A leucine at the very end of the target chain marks one edge of the binding site, which also takes in a short glycine-containing loop and a helical face of threonines and valines. The target is a bacterial response regulator transcription factor, possibly a single domain of it, and the binder is an 81-residue minibinder with two helices joined by an aspartate-rich loop. All structures and binding effects described here are computed, not measured.

The target sequence is: MGITQYAGEHALTERETDVLRQIADGRSNKQIARFLDLAEETVKTHVKNILAKLRADDRTHAVTIAVRRGIIEL

The starting binder sequence is: HHHHHHELRILLRLIRALPRIARKYRERARRLREAKAPKPPPKNDDDDDDDVESIAKRFEKQARYFEREKRRLERELRRQQ

Every mutation is made in the binder. Each mutant is built on and compared with the reference, meaning the best design so far, which is initially the starting binder.

The first mutant combines Y to F at position 25 with Q to N at position 62. Y25 hydrogen-bonds to the backbone of target I23 and rests on G26, while binder Q62 lies against target T60. With these mutations, the binder is expected to bind less tightly. No reliable pose emerges, so it is unclear whether the missing hydroxyl, the shorter amide side chain or their combination is responsible.

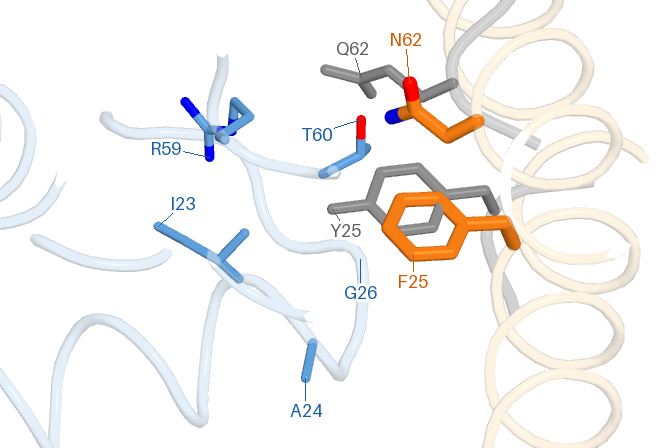
Y to F at position 25 and Q to N at position 62 near target I23, G26 and T60, with old side chains gray, new ones orange and target residues blue. These views use one predicted model apiece and draw its polar contacts as dashes; the text goes by what most predictions agree on, which may be fewer bonds.

In the binder's loop, D to N at position 46 and D to E at position 47 alter residues that make no lasting contact with the target. This mutant's predicted affinity stays about level with the reference, which is retained. Neither new side chain engages the target, which probably explains the tolerance.

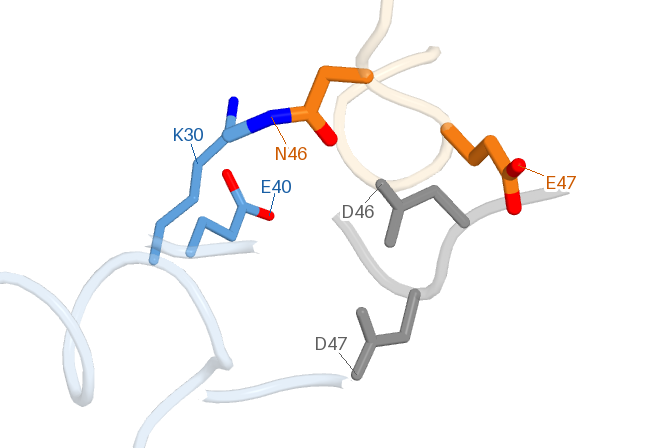
D to N at position 46 and D to E at position 47, with target K30 and E40 and the old binder overlaid on the new pose.

I to L at position 21 comes with D to E at position 46. I21 contacts the target's terminal L74, whereas binder D46 has no steady partner. The predicted effect on binding is negative. The mutant cannot be placed with confidence. Since leucine is similarly hydrophobic, the branching of isoleucine may matter here, although the loop mutation could contribute.

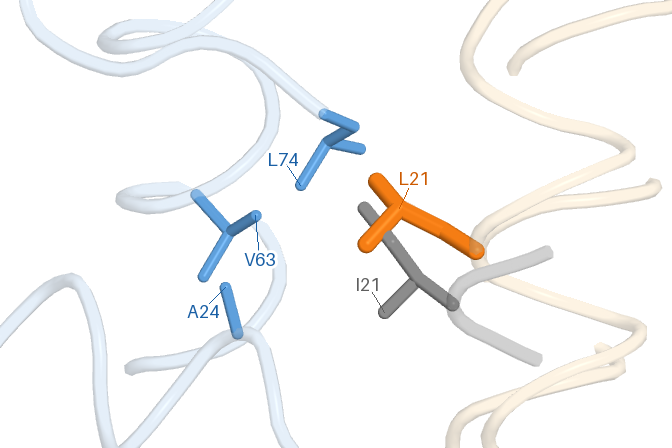
I to L at position 21 beside target A24, V63 and L74.

Another mutant pairs I to M at position 21, against target L74, with Y to S at position 65, whose ring covers target T60 and H61. Together they weaken predicted binding. The pose shifts: M21 reaches target A24, V63 and L74, and S65 hydrogen-bonds to target D58. Binder L14 gains target T64 and E76 forms a salt bridge with target R68, but binder K24 and Q62 lose their packing. The new contacts may not repay the loss of a broad aromatic surface.

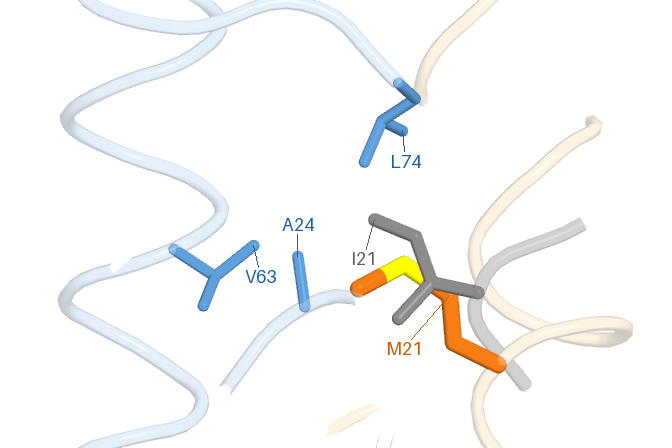
I to M at position 21 with target A24, V63 and L74.

I to F at position 10 and F to L at position 66 involve both helices. I10 leans on target R68, and F66 on target T60 and V63. With this pair, the binder is expected to bind far less tightly. No dependable complex is found. Crowding at position 10 and an underfilled space at position 66 are both plausible causes.

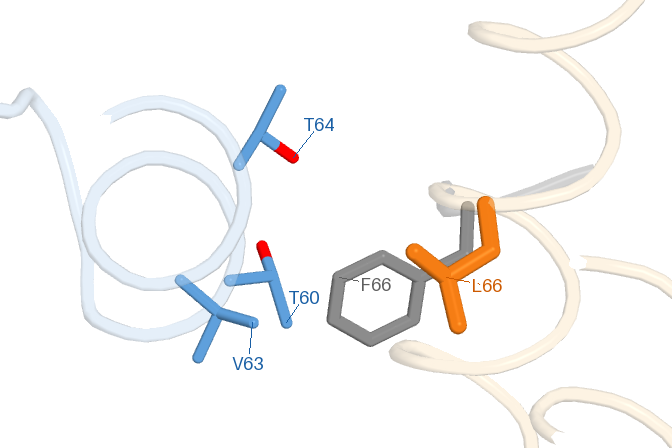
F to L at position 66 near target T60, V63 and T64, with the mutant overlaid on the reference pose.

L to D at position 14 accompanies K to Y at position 24. L14 sits against target V67 and R68, and K24 forms a salt bridge with target D25. The mutant's predicted affinity sinks far below the reference, and its position on the target becomes uncertain. Burying a carboxylate against valine is generally costly, and tyrosine cannot form a salt bridge, so either mutation could be to blame.

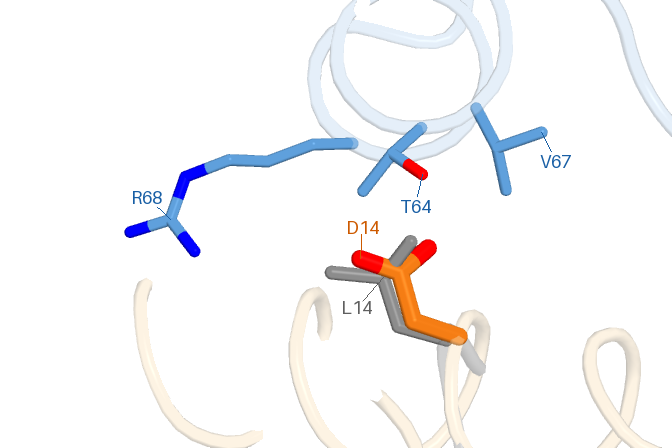
L to D at position 14 near target T64, V67 and R68, with the mutant overlaid on the reference pose.

A to G at position 17 is joined by D to A at position 50. A17 only grazes target V67 and L74, while D50 makes a salt bridge with target K30. The computed effect on binding is roughly neutral, and the reference stands. G17 still brushes L74, and A50 has no steady partner. The lost salt bridge seems to be worth little, as is common for ion pairs on flexible loops.

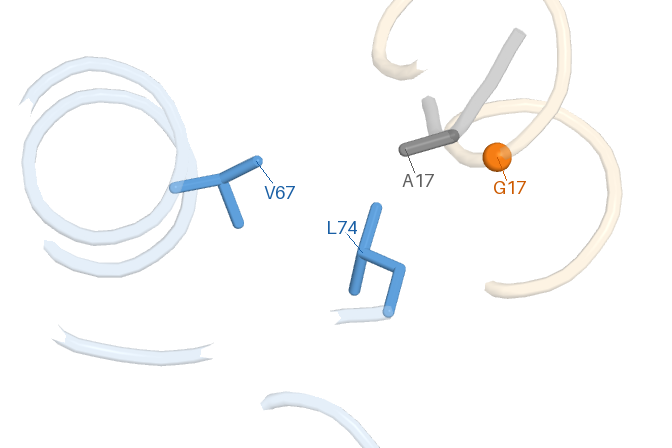
A to G at position 17 beside target V67 and L74.

P to R at position 42 and D to Q at position 46 replace loop residues with no stable hold on the target. These mutations weaken predicted binding. The new residues also stay off the interface, while binder L14 gains target T64 and Y65 loses target H61. An indirect effect through the loop's shape is possible, but the contacts give no clear explanation.

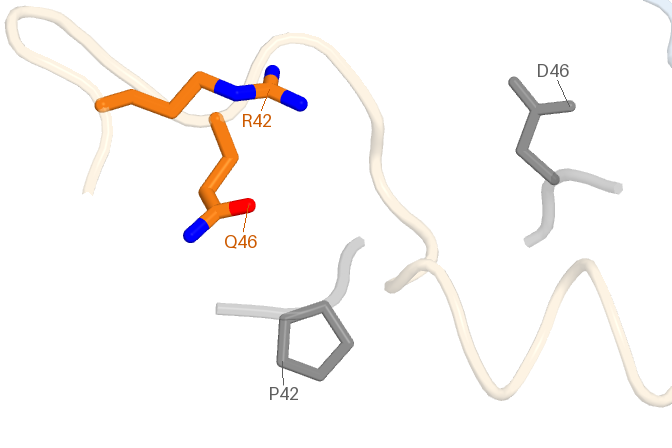
P to R at position 42 and D to Q at position 46, with the old binder overlaid on the new pose and no target residue close enough to draw.

Y to I at position 25 replaces the ring that meets target I23 and G26, and D to S at position 47 changes an unengaged loop residue. With both, the binder is expected to bind about as tightly, and neither is kept. I25 stays on G26 without the hydrogen bond. In a shifted pose, binder Q62 moves from target T60 to S28, F59 meets target Q31, and binder R58 nears the like-charged target K30; binder K24 and R28 lose some packing. The tyrosine's hydrogen bond thus appears dispensable, at least when the binder can resettle.

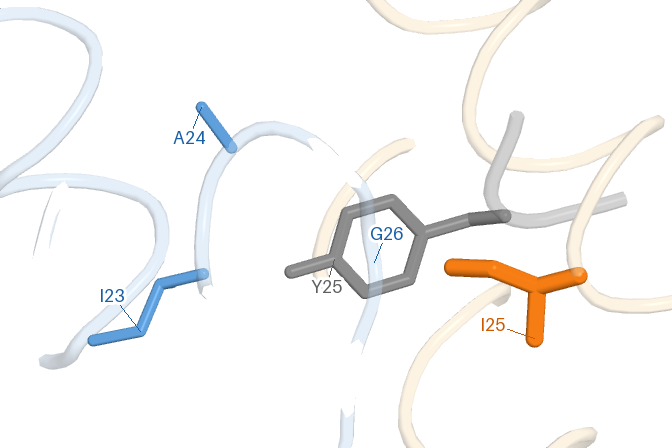
Y to I at position 25 with target I23, A24 and G26.

D to P at position 45 is paired with F to K at position 59. D45 has no regular partner, and F59 only skims target G26. The predicted affinity rises above the reference, and this mutant takes its place. K59 hydrogen-bonds to the backbone of G26 and to target Q31, while P45 stays free. Binder A17 gains packing on target L74, and R28 on target D25, though R28 loses its hydrogen bond to G26. A flexible donor probably suits this polar patch better than a phenyl ring, but proline may also help by stiffening the loop.

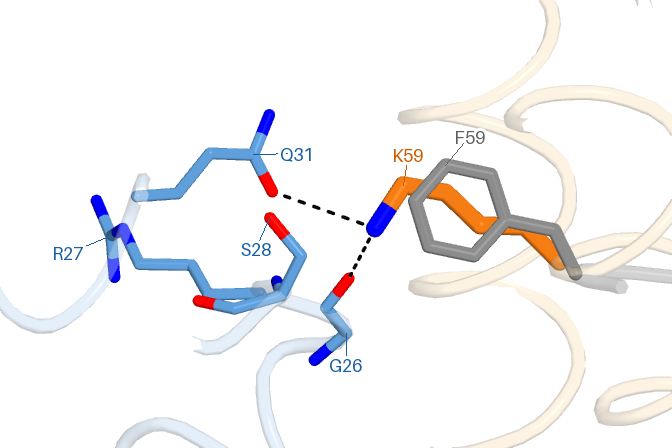
F to K at position 59 among target G26, R27, S28 and Q31.

On this background come R to I at position 20 and Q to L at position 80. R20 hydrogen-bonds to the backbone of target L74, and binder Q80 makes no sustained contact. The predicted effect on binding is positive, so both are carried forward. Neither new residue holds on to the target, and the contacts do not explain the gain.

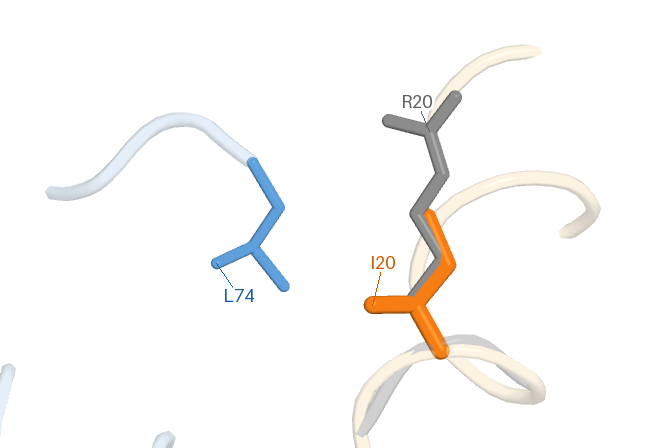
R to I at position 20 near target L74.

K to V at position 24 and R to Q at position 28 change residues that both now form salt bridges with target D25. R28 also lies along target G26 and the like-charged R27. The pair weakens predicted binding. V24 still touches D25 and Q28 keeps a hydrogen bond to its backbone, but the salt bridges and the arginine's packing are gone. These losses probably outweigh any relief of repulsion from R27.

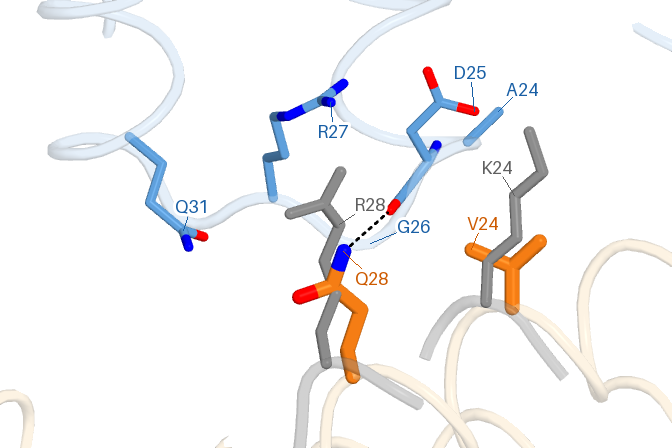
K to V at position 24 and R to Q at position 28 beside target D25, G26 and R27.

K to A at position 39 and D to V at position 49 both fall in the loop. K39 has no steady partner, whereas D49 lies against target K30 in a salt bridge. With these mutations, the binder is expected to bind more tightly, and it becomes the reference. Neither replacement contacts the target consistently, but binder L14 now reaches target T64. That contact also appears in mutants predicted to be weaker, so the cause remains uncertain.

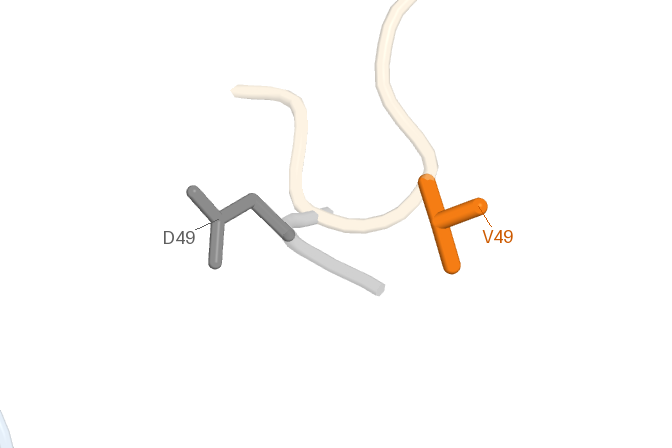
D to V at position 49, with the old binder overlaid on the new pose and no target residue within drawing range.

I to Y at position 21 is combined with E to N at position 69. I21 now nestles against target A24 and L74, while E69 makes glancing contact with target T64. The predicted affinity drops far below the reference, and no convincing pose is found. Tyrosine may be too bulky for the space isoleucine occupies, though its effect is not isolated.

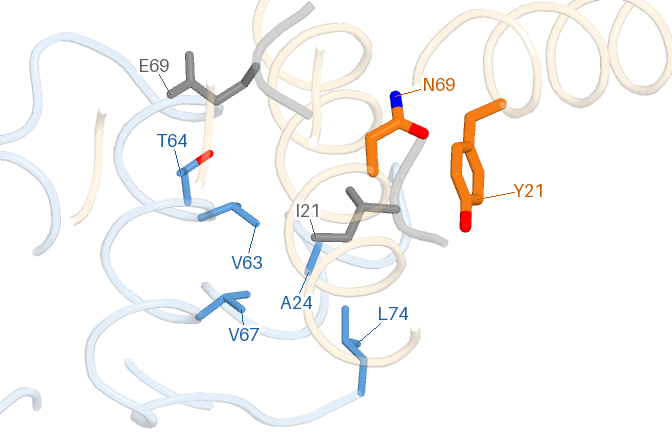
I to Y at position 21 and E to N at position 69 near target A24, T64 and L74, with the mutant overlaid on the reference pose.

R to V at position 28 comes with Y to F at position 65. R28 spans target D25, G26 and R27, and Y65 rests on target T60 and H61. The computed effect on binding is strongly negative, and the complex has no trustworthy arrangement. Valine lacks arginine's reach and charge and favors helices less, which could account for this, but the missing tyrosine hydroxyl may matter too.

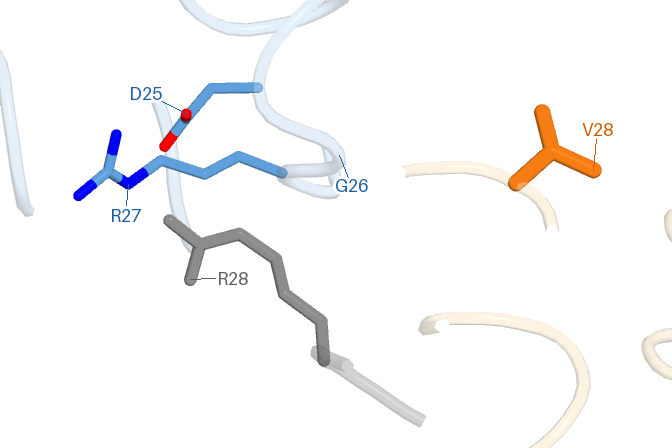
R to V at position 28 near target D25, G26 and R27, with the mutant overlaid on the reference pose.

L to Y at position 14 accompanies K to W at position 59. L14 contacts target T64, V67 and R68, and K59 hydrogen-bonds to target G26 and Q31. These mutations greatly weaken predicted binding. Y14 keeps V67 and R68 but not T64, and W59 instead lies on target D25 and bonds to its backbone. The pose shifts, giving binder Y25 and R58 new backbone hydrogen bonds while I10 and R13 lose their hold on target V67 and R68. The larger rings may be levering the first helix out of place.

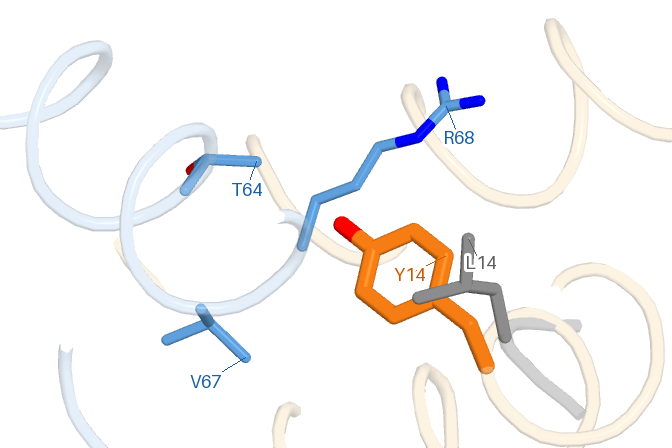
L to Y at position 14 near target T64, V67 and R68, with the old binder overlaid on the new pose.

L to Y at position 18 is paired with I to M at position 21. L18 scarcely reaches target T64, and I21 sits against target A24 and L74. With this pair, the binder is expected to bind far less tightly, and its placement is unresolved. A ring at position 18 may crowd the target helix, and methionine may fit less well than isoleucine, but the effects cannot be separated.

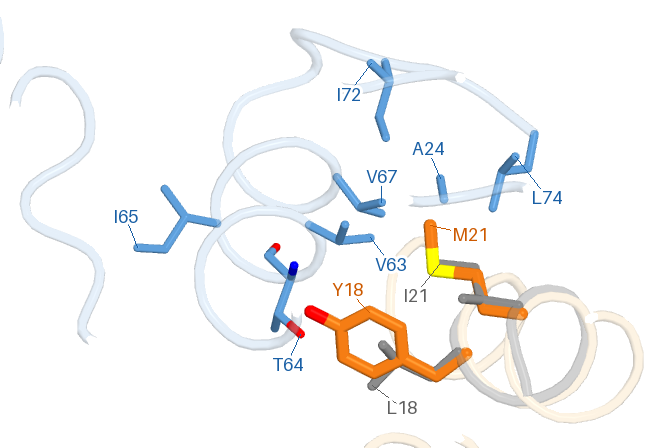
L to Y at position 18 and I to M at position 21 near target A24, T64, V67 and L74, with the mutant overlaid on the reference pose.

The best design overall therefore carries R to I at position 20, K to A at position 39, D to P at position 45, D to V at position 49, F to K at position 59 and Q to L at position 80. It is predicted to bind far better than the starting binder, with a confidently modelled interface.

Its sequence is: HHHHHHELRILLRLIRALPIIARKYRERARRLREAKAPAPPPKNPDDDVDDVESIAKRKEKQARYFEREKRRLERELRRLQ

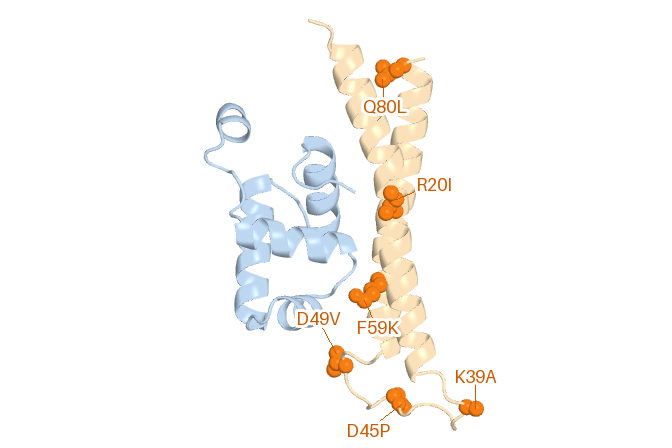
The final complex, with the target pale blue, the binder pale orange and side chains that differ from the start shown as orange spheres.

The predictions favor a binder whose first helix presents medium-sized aliphatic side chains: I10 against target R68, L14 against target T64, V67 and R68, and I21 against target A24 and L74. On the second helix they favor keeping the aromatic Y65 and F66 over target T60, H61 and V63. Around the target's glycine loop, they favor long, positively charged side chains, with binder K24 and R28 pairing with target D25 and K59 donating hydrogen bonds to target G26 and Q31. Binder position 25 accepts tyrosine or, with a shift in pose, isoleucine, and individual salt bridges from the binder's loop to target K30 appear expendable.

The changes to avoid, on these predictions, are aromatic rings at binder positions 10, 14, 18 and 21, a carboxylate at 14, even conservative replacements at 21, smaller side chains at 65 and 66, and loss of the positive charges facing target D25. Because every mutant carries two mutations, each of these single-position preferences remains an inference.